# Fitting antibody loops to the helices of an Hpt domain

How do you cover a patch of oily side chains when charges are scattered all through it? A binder has to shield the hydrocarbon from water while finding partners for the polar groups it buries along the way. That is the problem posed by this largely helical site on an Hpt domain-containing protein from Eubacteriales.

Here is the target: MKKFAVKFLSDTSFSDLKQALEEGNAENAFRAAHTLKEICLNLGFDGLYKASYELTEKLRGRVIEGSDELFSEVEKQYNKTIDALSGIE

And here is the starting antibody Fv: VH: QVQLVQSGAEVKKPGASVKVSCRASGYTDRKYHVSWVRQAPGQGLEWMGWIVPLIDRTDYSQKLQGRVTMTTDTSTNTVYMELRTLQSDDTAVYYCARHPGIDADGFDYQGRFVWGQGTTVTVSS VL: DVVMTQSPLSLPVTLGQPASISCRSSQSLLSYFGNTQLNWFQQGPGQSPRRLIYKASNRASGVPDRFSGSGSGTDFTLKISRVEAEDVGVYYCMQSYDVPLTFGGGTKVEIK

Here is the predicted structure of the unmutated complex.
């Protein structure tokens, strides 16, 4: 449990995704979203997995237009996940 | 020890629809995907699409988009595949397969890539 | 789509001799967690496929140790060290890295 949280907190996939979308780099955005999705499935972050899955499928065509709402949901779920992992025992 | 049992063979005319069922028995884990794969006589395997129960999503091959629908009934552990507007080149054995999704490297070592017995669908006039 | 290319298409082998089947992918199948998302399936005559190998080199439960998988990146091999009569059938590689899932064209193994 703790080792997976440390791995996720050091992962750059979300920041890479955000940067790629800001830069209009559809290829990098797709690959970052795909990586984030893979991490979330394996770590059991179901909400972020669903959000990142949807965005990944949108970006599979390498077209960024229309992805704003999907990315907003990814960011919302990402922040929820980070907050949950930062919680005190 | 998951087993997949599919509905029986079907003979259809061009333009009809077919709905094939695939029921899982034994251990169930919502992180599995269920794919449908078909095999025309003497041909290789063709992925048709899958249902992803964890996130309530279906993804279909582009070739079949618009003609195929996959649904689930969680109360009976059954997945359905419906193929509409059948033509003769849809004649095939249709398999369901339960498997970990892509990216499931750390999951489902207890589960397997498990195939149903196949359902022969013959489309002829 | 990831294209999977299999060779040979037909592989006649003498009983007890080795067999080797090649599969190539149009892109790397290496996942974030360091696993290669390549599977091998065996389909006996009139039967459903069954998985032989997952993650390129891991034997599925109940698969005899005469079957082995190797390779990484884009080039993969399935080997049968000593072919037995029950090994006849068609062998498929499949990538599980990206959607759509795609299969190789198959290799028919026959005893002769």
């Amino acid at each position: 449990m703790k080792k997976f949280a440390v791995k996720f907190l050091s992962d750059t996939s979300f920041s890479d995704l955000k940067q790629a979308l800001e830069e209009g780099n559809a290829e990098n955005a797709f690959r970052a979203a795909h990586t984030l999705k893979e991490i979330c499935l394996n770590l059991g972050f179901d909400g972020l997995y669903k959000a990142s899955y949807e965005l990944t499928e949108k970006l599979r065509g390498r077209v960024i237009e229309g992805s704003d709402e999907l990315f907003s949901e990814v960011e919302k779920q990402y922040n929820k996940t980070i907050d949950a992992l930062s919680g005190i025992e | 020890q998951v087993q997949l049992v599919q509905s029986g063979a079907e003979v259809k005319k061009p333009g009809a629809s077919v709905k094939v069922s695939c029921r899982a028995s034994g251990y169930t884990d919502r992180k599995y995907h269920v794919s449908w794969v078909r095999q025309a006589p003497g041909q290789g395997l063709e992925w048709m699409g899958w249902i992803v129960p964890l996130i309530d999503r279906t993804d279909y091959s582009q070739k079949l988009q618009g003609r195929v629908t996959m649904t689930t009934d969680t109360s009976t552990n059954t997945v359905y595949m419906e193929l509409r507007t059948l033509q003769s080149d849809d004649t095939a054995v249709y398999y369901c397969a339960r498997h970990p999704g892509i990216d499931a490297d750390g999951f489902d070592y207890q589960g397997r890539f498990v195939w149903g017995q196949g359902t022969t669908v013959t489309v002829s006039s | 789509d990831v294209v999977m290319t299999q060779s040979p298409l037909s592989l006649p082998v003498t009983l007890g001799q080795p067999a080797s089947i090649s599969c190539r992918s149009s892109q790397s199948l290496l996942s974030y967690f360091g696993n290669t998302q390549l599977n091998w399936f065996q389909q006996g005559p009139g039967q459903s496929p069954r998985r032989l190998i997952y993650k390129a080199s891991n034997r599925a439960s109940g698969v005899p140790d005469r079957f082995s998988g190797s390779g990484s990146g884009t080039d993969f091999t399935l080997k049968i060290s000593r072919v037995e009569a029950e090994d006849v059938g068609v062998y498929y590689c499949m990538q599980s890295y990206d959607v759509p899932l795609t299969f190789g064209g198959g290799t028919k193994v026959e005893i002769k």

HC and LC mark the antibody's heavy and light chains, each numbered sequentially, and residues without a prefix belong to the target. Every structure here is predicted, and every effect on binding is a computed judgement of that interface, not a measurement.

At the outset, CDR-H2 lies along Y49, K50 and Y53, CDR-H3 sits near N42, CDR-L1 spans D11 and I39, and CDR-L3 reaches R60. Each mutant is made from, and compared with, the best design so far, which we call the parent.

## CDR-L1 and the heavy-chain loops

We begin with HC V52L, HC D103P and LC Y32N, and the mutant ranks lower. In the parent, HC V52 grazes Y53, HC D103 forms a salt bridge with K37, and LC Y32 rests on T35 and I39 while hydrogen-bonding to D11. The mutant cannot be placed reliably. Losing a charge or a ring could each matter, but we cannot separate them.

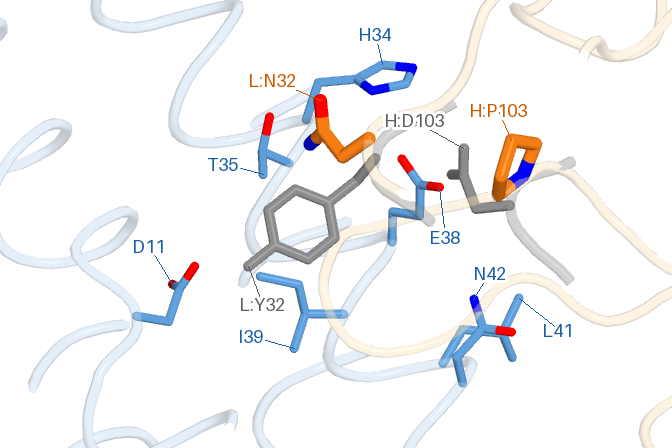
LC Y32N and HC D103P laid onto the parent's pose near D11, T35, E38, I39 and N42, with old side chains gray, new ones orange and target residues blue. The close-ups each come from a single predicted structure, whose polar contacts are dashed; only those that persist from model to model count as bonds in the text.

Next come HC I55N, LC S31N and LC Y97H, which also rank lower. HC I55 lies against Y49, K50 and Y53, whereas the two LC residues only brush E38 and H34. The new pose is uncertain. A polar amide seems a poor match for that greasy stretch, though it has not been tested alone.

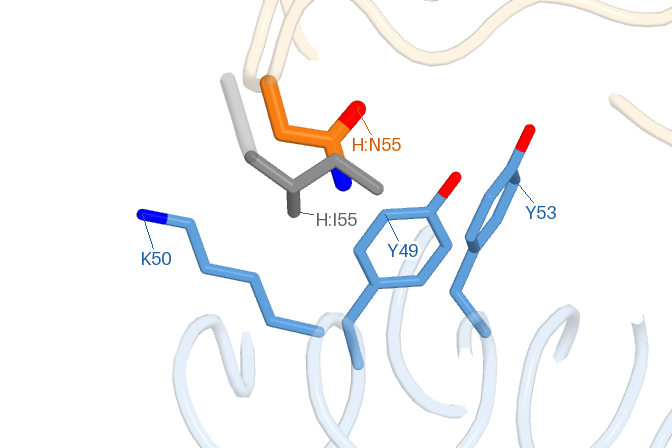
HC I55N beside Y49, K50 and Y53.

With LC Y32W alone, the mutant ranks far higher. Tryptophan keeps the hydrogen bond to D11 and the contact with T35 and I39, spreads onto F4, K7 and F8, and adds backbone hydrogen bonds with K7 and E38. An indole offers a broad nonpolar face plus a hydrogen-bond donor, which plausibly suits this mixed surface. Elsewhere, LC F33 gains L43, while HC R57 loses its salt bridge to E54. This is our new parent.

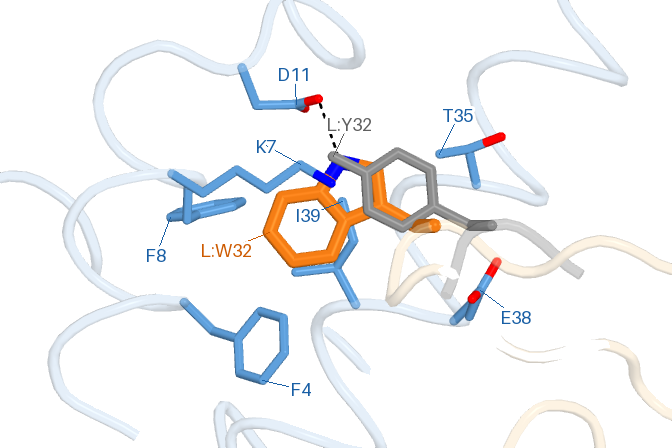
LC Y32W among F4, K7, F8, D11, T35, E38 and I39.

## The R60 edge and the Y49–Y53 helix

LC V99I, in CDR-L3, ranks higher and is carried forward. Both residues make the same backbone hydrogen bond to R60, so the contacts do not explain the gain.

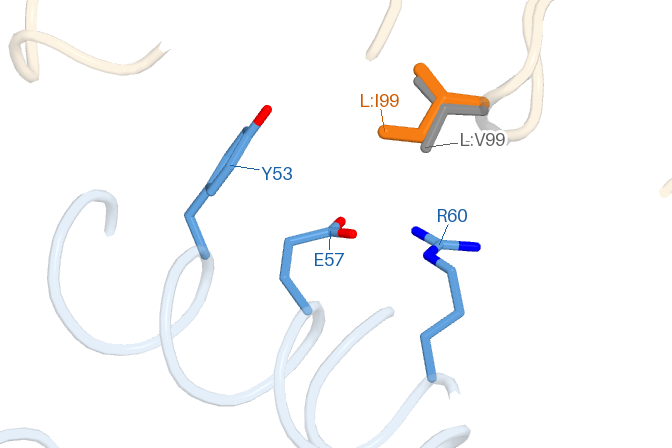
LC V99I near Y53, E57 and R60.

Combine HC L54D, HC I55V and HC D105Y, and the design ranks far lower. The parent has HC L54 against D46 and Y49, HC I55 alongside it, and the HC D105 backbone bonded to N42. No dependable pose emerges for the mutant. An aspartate beside D46 might be repelled, although either other edit could share the cost.

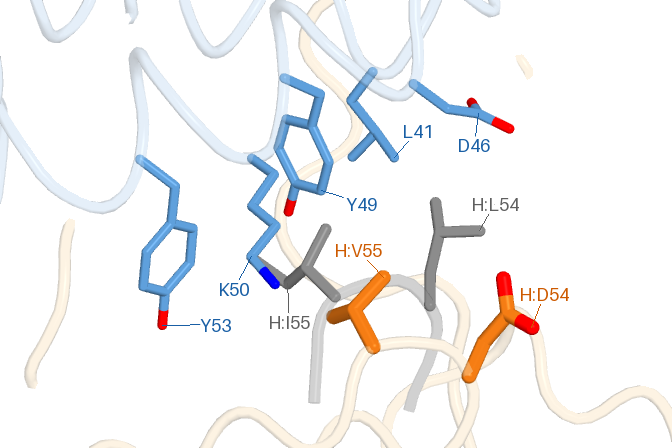
HC I55V and HC L54D laid onto the parent's pose near D46, Y49, K50 and Y53.

HC I55L merely moves a branch in the side chain, yet it ranks lower. Leucine still meets Y49, K50 and Y53. It even picks up a backbone hydrogen bond to K50, and the salt bridge from HC R57 to E54 returns. Nothing here accounts for the drop, though isoleucine's shape may simply fit better.

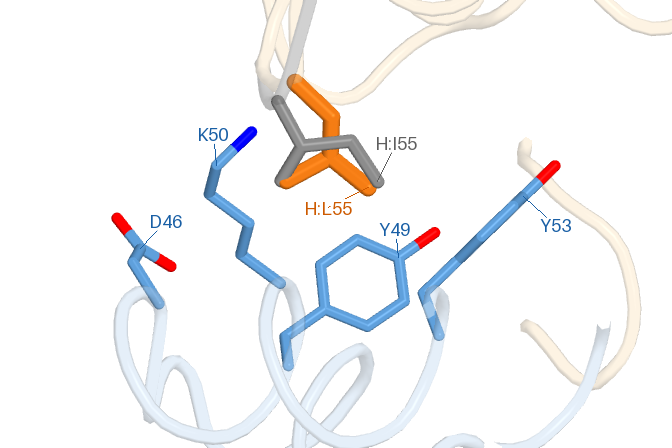
HC I55L against Y49, K50 and Y53, with D46 nearby.

## Around the N-terminal helix and N42

Now take HC G106V, HC R112T and HC F113A, all in CDR-H3. Together they rank higher, and all three pass into the parent. None of these positions touches the target consistently, before or after, and HC D103 loses its backbone hydrogen bond to N42. The contacts leave this result unexplained, though an effect on the loop's shape is conceivable.

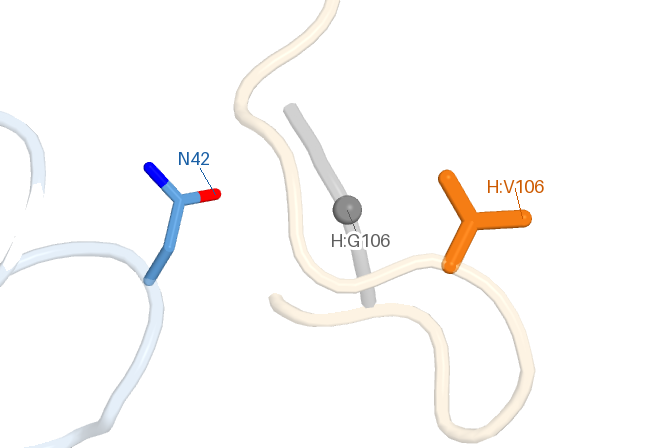
HC G106V near N42.

Back in CDR-L1, LC W32F ranks lower. Phenylalanine retains K7, D11, T35 and I39, along with the backbone hydrogen bonds. But it no longer reaches F4 or F8, and it has no donor for D11. Since tyrosine also trails tryptophan despite bonding to D11, the larger ring is probably a good part of the advantage.

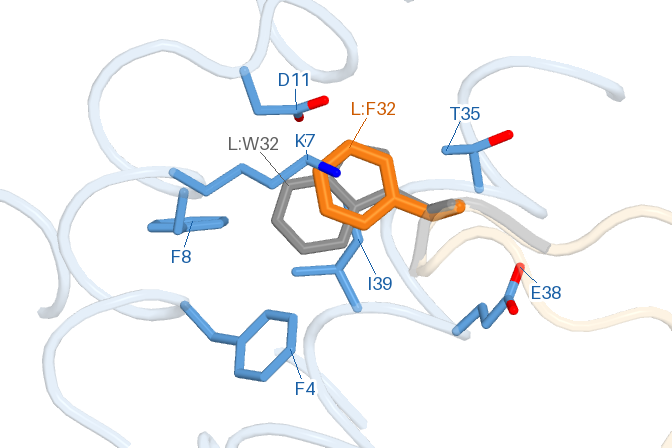
LC W32F among F4, K7, F8, D11, T35, E38 and I39.

The mutant carrying HC K31Y, HC D108N and LC S31H ranks lower too. HC Y31 trades a salt bridge with D46 for a hydrogen bond, and settles against L41, G44 and Y49. The other two new residues make no lasting contact. The pose shifts, and although HC H33 switches its hydrogen bond from Y49 to Y53, both HC W50 and HC D59 lose theirs to Y53. The new contacts may not repay that rearrangement.

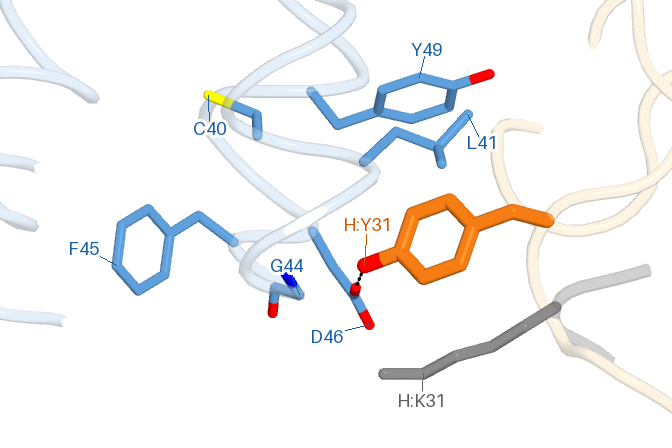
HC K31Y near L41, G44, D46 and Y49.

For HC F107I, LC F33N and LC D98Y, the ranking is far lower. Look at what the parent has: HC F107 covers M1 and F4, LC F33 nestles among F4, E38, I39, N42 and L43, and LC D98 bonds to H34 and pairs with R60. The mutant gives up both rings and the charge at once, and its placement is unresolved, so no single edit can be blamed.

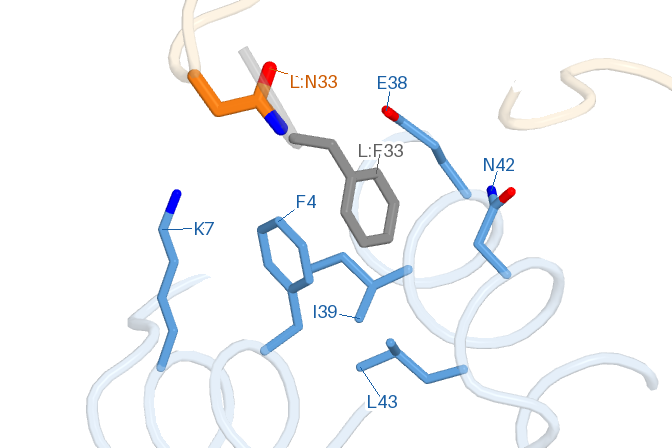
LC F33N laid onto the parent's pose near F4, E38, I39, N42 and L43.

HC V52S, HC I55V and HC D108T leave the design ranking far lower. Serine drops the faint contact of HC V52 with Y49 and Y53. The shorter HC V55 keeps Y49 and K50, but loses Y53 and the backbone bond to K50. HC T108 gains a backbone hydrogen bond to N42, while LC Y97 loses one to H34. Thinner cover over Y53 is a plausible contributor.

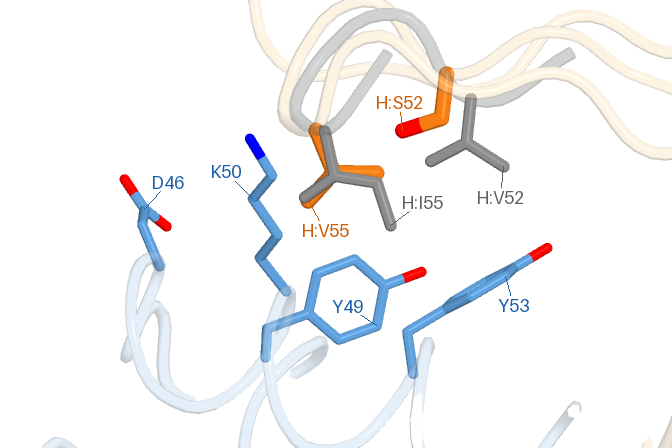
HC I55V and HC V52S near D46, Y49, K50 and Y53.

What about LC F33Y by itself? It ranks far lower. The parent's ring sits among F4, E38, I39, N42 and L43, and with one added hydroxyl the antibody has no trustworthy pose. Perhaps this niche has no room for the oxygen, or no partner to replace the water it would shed.

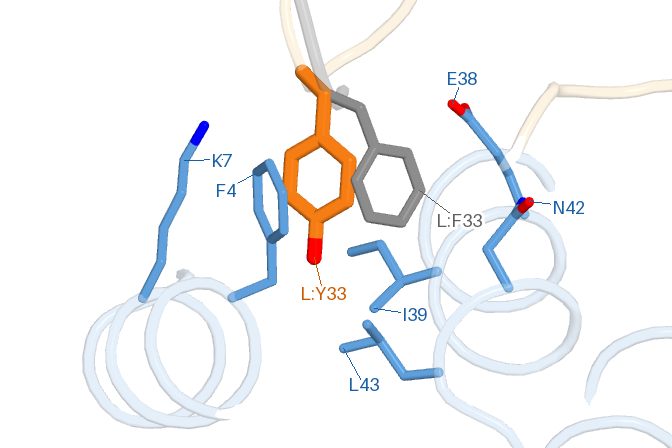
LC F33Y laid onto the parent's pose near F4, E38, I39, N42 and L43.

Then we have HC D108I, LC S31T and LC F33I, a mutant that ranks far lower. HC I108 finds L41, but LC T31 makes no stable contact and LC I33 holds none of phenylalanine's partners. Next door, LC W32 loses F4, T35 and its backbone bond to K7. Other edits are involved, but being hydrophobic may not suffice at LC 33, where a flat, unsubstituted ring seems to fit best.

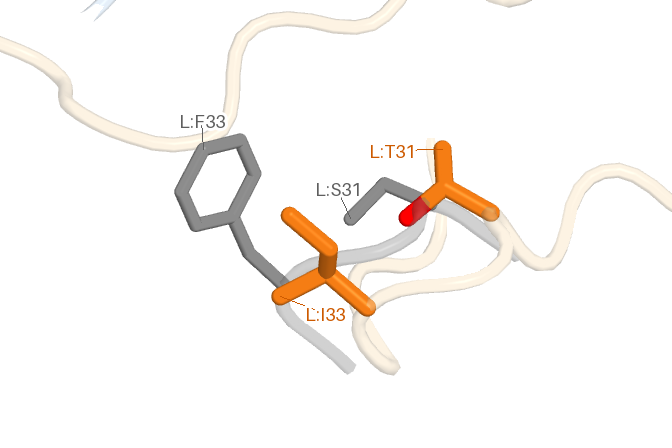
LC F33I and LC S31T, with the parent laid onto the new pose and no target residue close enough to be drawn.

## From L41 and N42 across to R60

HC D108Y ranks about level with the parent and is not kept. Where aspartate has no regular partner, tyrosine leans on L41 and makes a backbone hydrogen bond to N42. So added contact does not automatically lift a design.

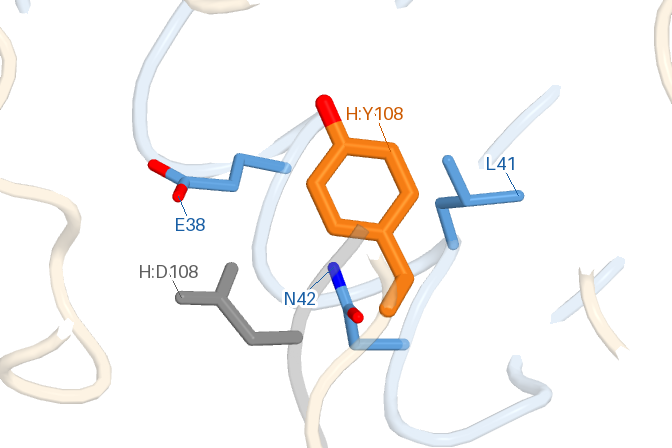
HC D108Y near E38, L41 and N42.

With HC V106G, HC D108K and HC Y109L, the mutant ranks higher and becomes the parent. The restored glycine just brushes M1, and leucine takes over tyrosine's contact with L41. HC K108 lies along L41 and N42, bonds to N42 through its backbone, and also hydrogen-bonds to the backbone of N42. A long hydrocarbon stem with a donor at its tip could suit this spot, but the gain belongs to the three edits together.

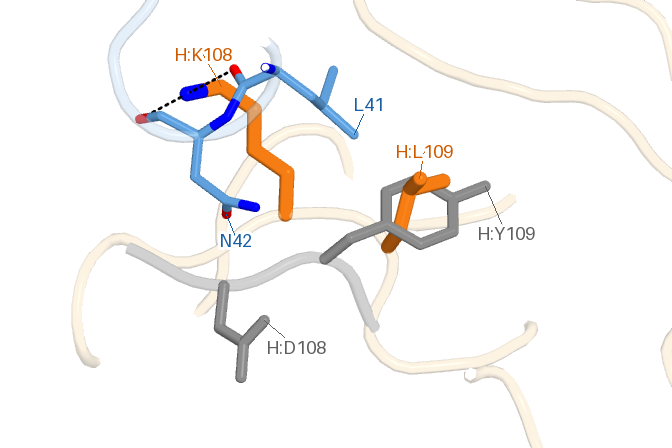
HC D108K and HC Y109L near L41 and N42, with the parent laid onto the new pose.

HC R57A, HC D59N and HC K108R rank lower as a set. Alanine still touches Y53. Asparagine removes a negative charge near E57 and hydrogen-bonds to both E57 and Y53, but stops packing against the Y53 ring. Arginine keeps L41 and its own backbone bond to N42, yet loses lysine's other contacts with N42. Those losses may outweigh the relief of charge repulsion.

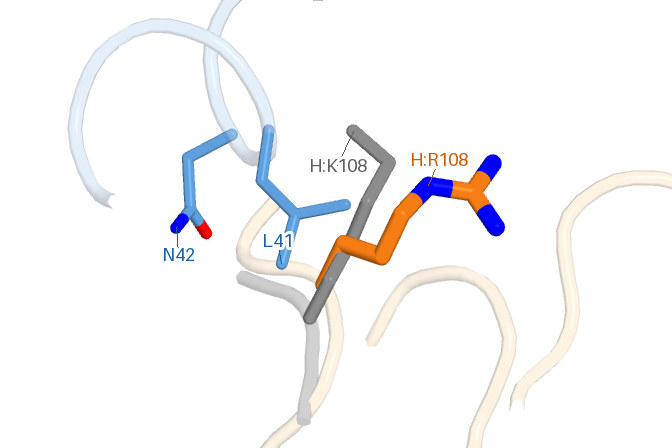
HC K108R beside L41 and N42.

The combination of HC V52L, HC K108E and LC D98Q ranks far lower. It enlarges a residue resting on Y53, reverses the charge beside N42, and neutralizes the salt-bridge partner of R60. Glutamate also cannot donate a side-chain hydrogen bond as lysine can. With the mutant's pose in doubt, these all remain candidate explanations.

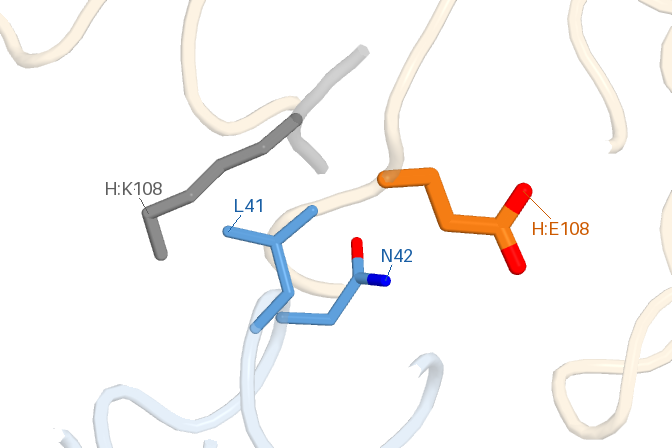
HC K108E beside L41 and N42.

LC I99V, a return to the starting residue, ranks lower. Valine preserves the backbone hydrogen bond to R60, but loses the packing against R60 that isoleucine shows in this parent. HC K108 also loses its bond to the N42 backbone. Isoleucine now leads in two backgrounds, possibly because its extra carbon helps it reach the arginine.

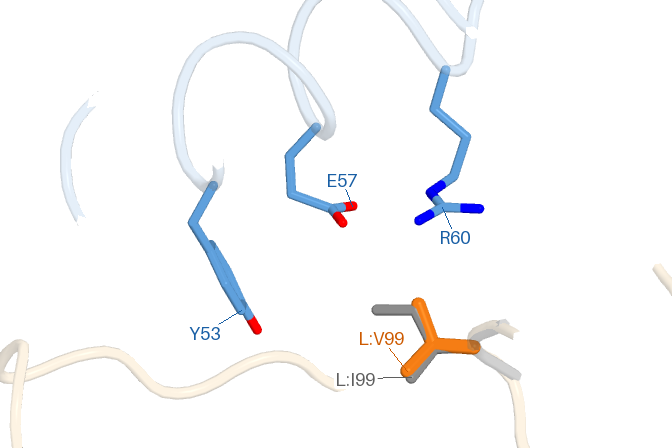
LC I99V near Y53, E57 and R60.

## The whole interface

The best design carries LC Y32W, LC V99I, HC D108K, HC Y109L, HC R112T and HC F113A, with HC 106 back at glycine. It ranks far higher than the start, and its interface is predicted with confidence.

Its sequence is: VH: QVQLVQSGAEVKKPGASVKVSCRASGYTDRKYHVSWVRQAPGQGLEWMGWIVPLIDRTDYSQKLQGRVTMTTDTSTNTVYMELRTLQSDDTAVYYCARHPGIDADGFKLQGTAVWGQGTTVTVSS VL: DVVMTQSPLSLPVTLGQPASISCRSSQSLLSWFGNTQLNWFQQGPGQSPRRLIYKASNRASGVPDRFSGSGSGTDFTLKISRVEAEDVGVYYCMQSYDIPLTFGGGTKVEIK

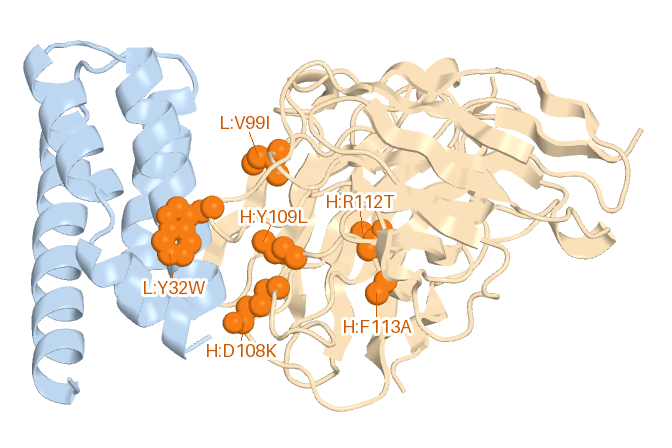
The final complex, with the target pale blue, the binder pale orange and side chains that differ from the start as orange spheres.

So what does this target want? The predictions most clearly favor two aromatic rings in CDR-L1. At LC 32 that means tryptophan, broad enough to span F4, F8 and I39 while hydrogen-bonding to D11. At LC 33 it means phenylalanine, tucked against F4, I39 and L43.

Along Y49, K50 and Y53, they favor isoleucine at HC 55. The best design flanks it with nonpolar HC V52 and HC L54, and hydrogen-bonds to Y53 through HC W50 and HC D59. At R60, isoleucine is preferred at LC 99, next to the salt bridge from LC D98. In CDR-H3, the favored arrangement puts HC F107 over M1 and F4, HC K108 along L41 and N42, and HC L109 on L41, although those residues and LC D98 are never tested singly.

The single edits to avoid are a smaller ring at LC 32, a hydroxyl on LC F33, leucine at HC 55 and valine at LC 99. More tentatively, the predictions disfavor polar or shorter side chains in the nonpolar patch of CDR-H2. At these positions, the predicted interface depends on exact shape, and even a substitution that looks conservative can rank lower.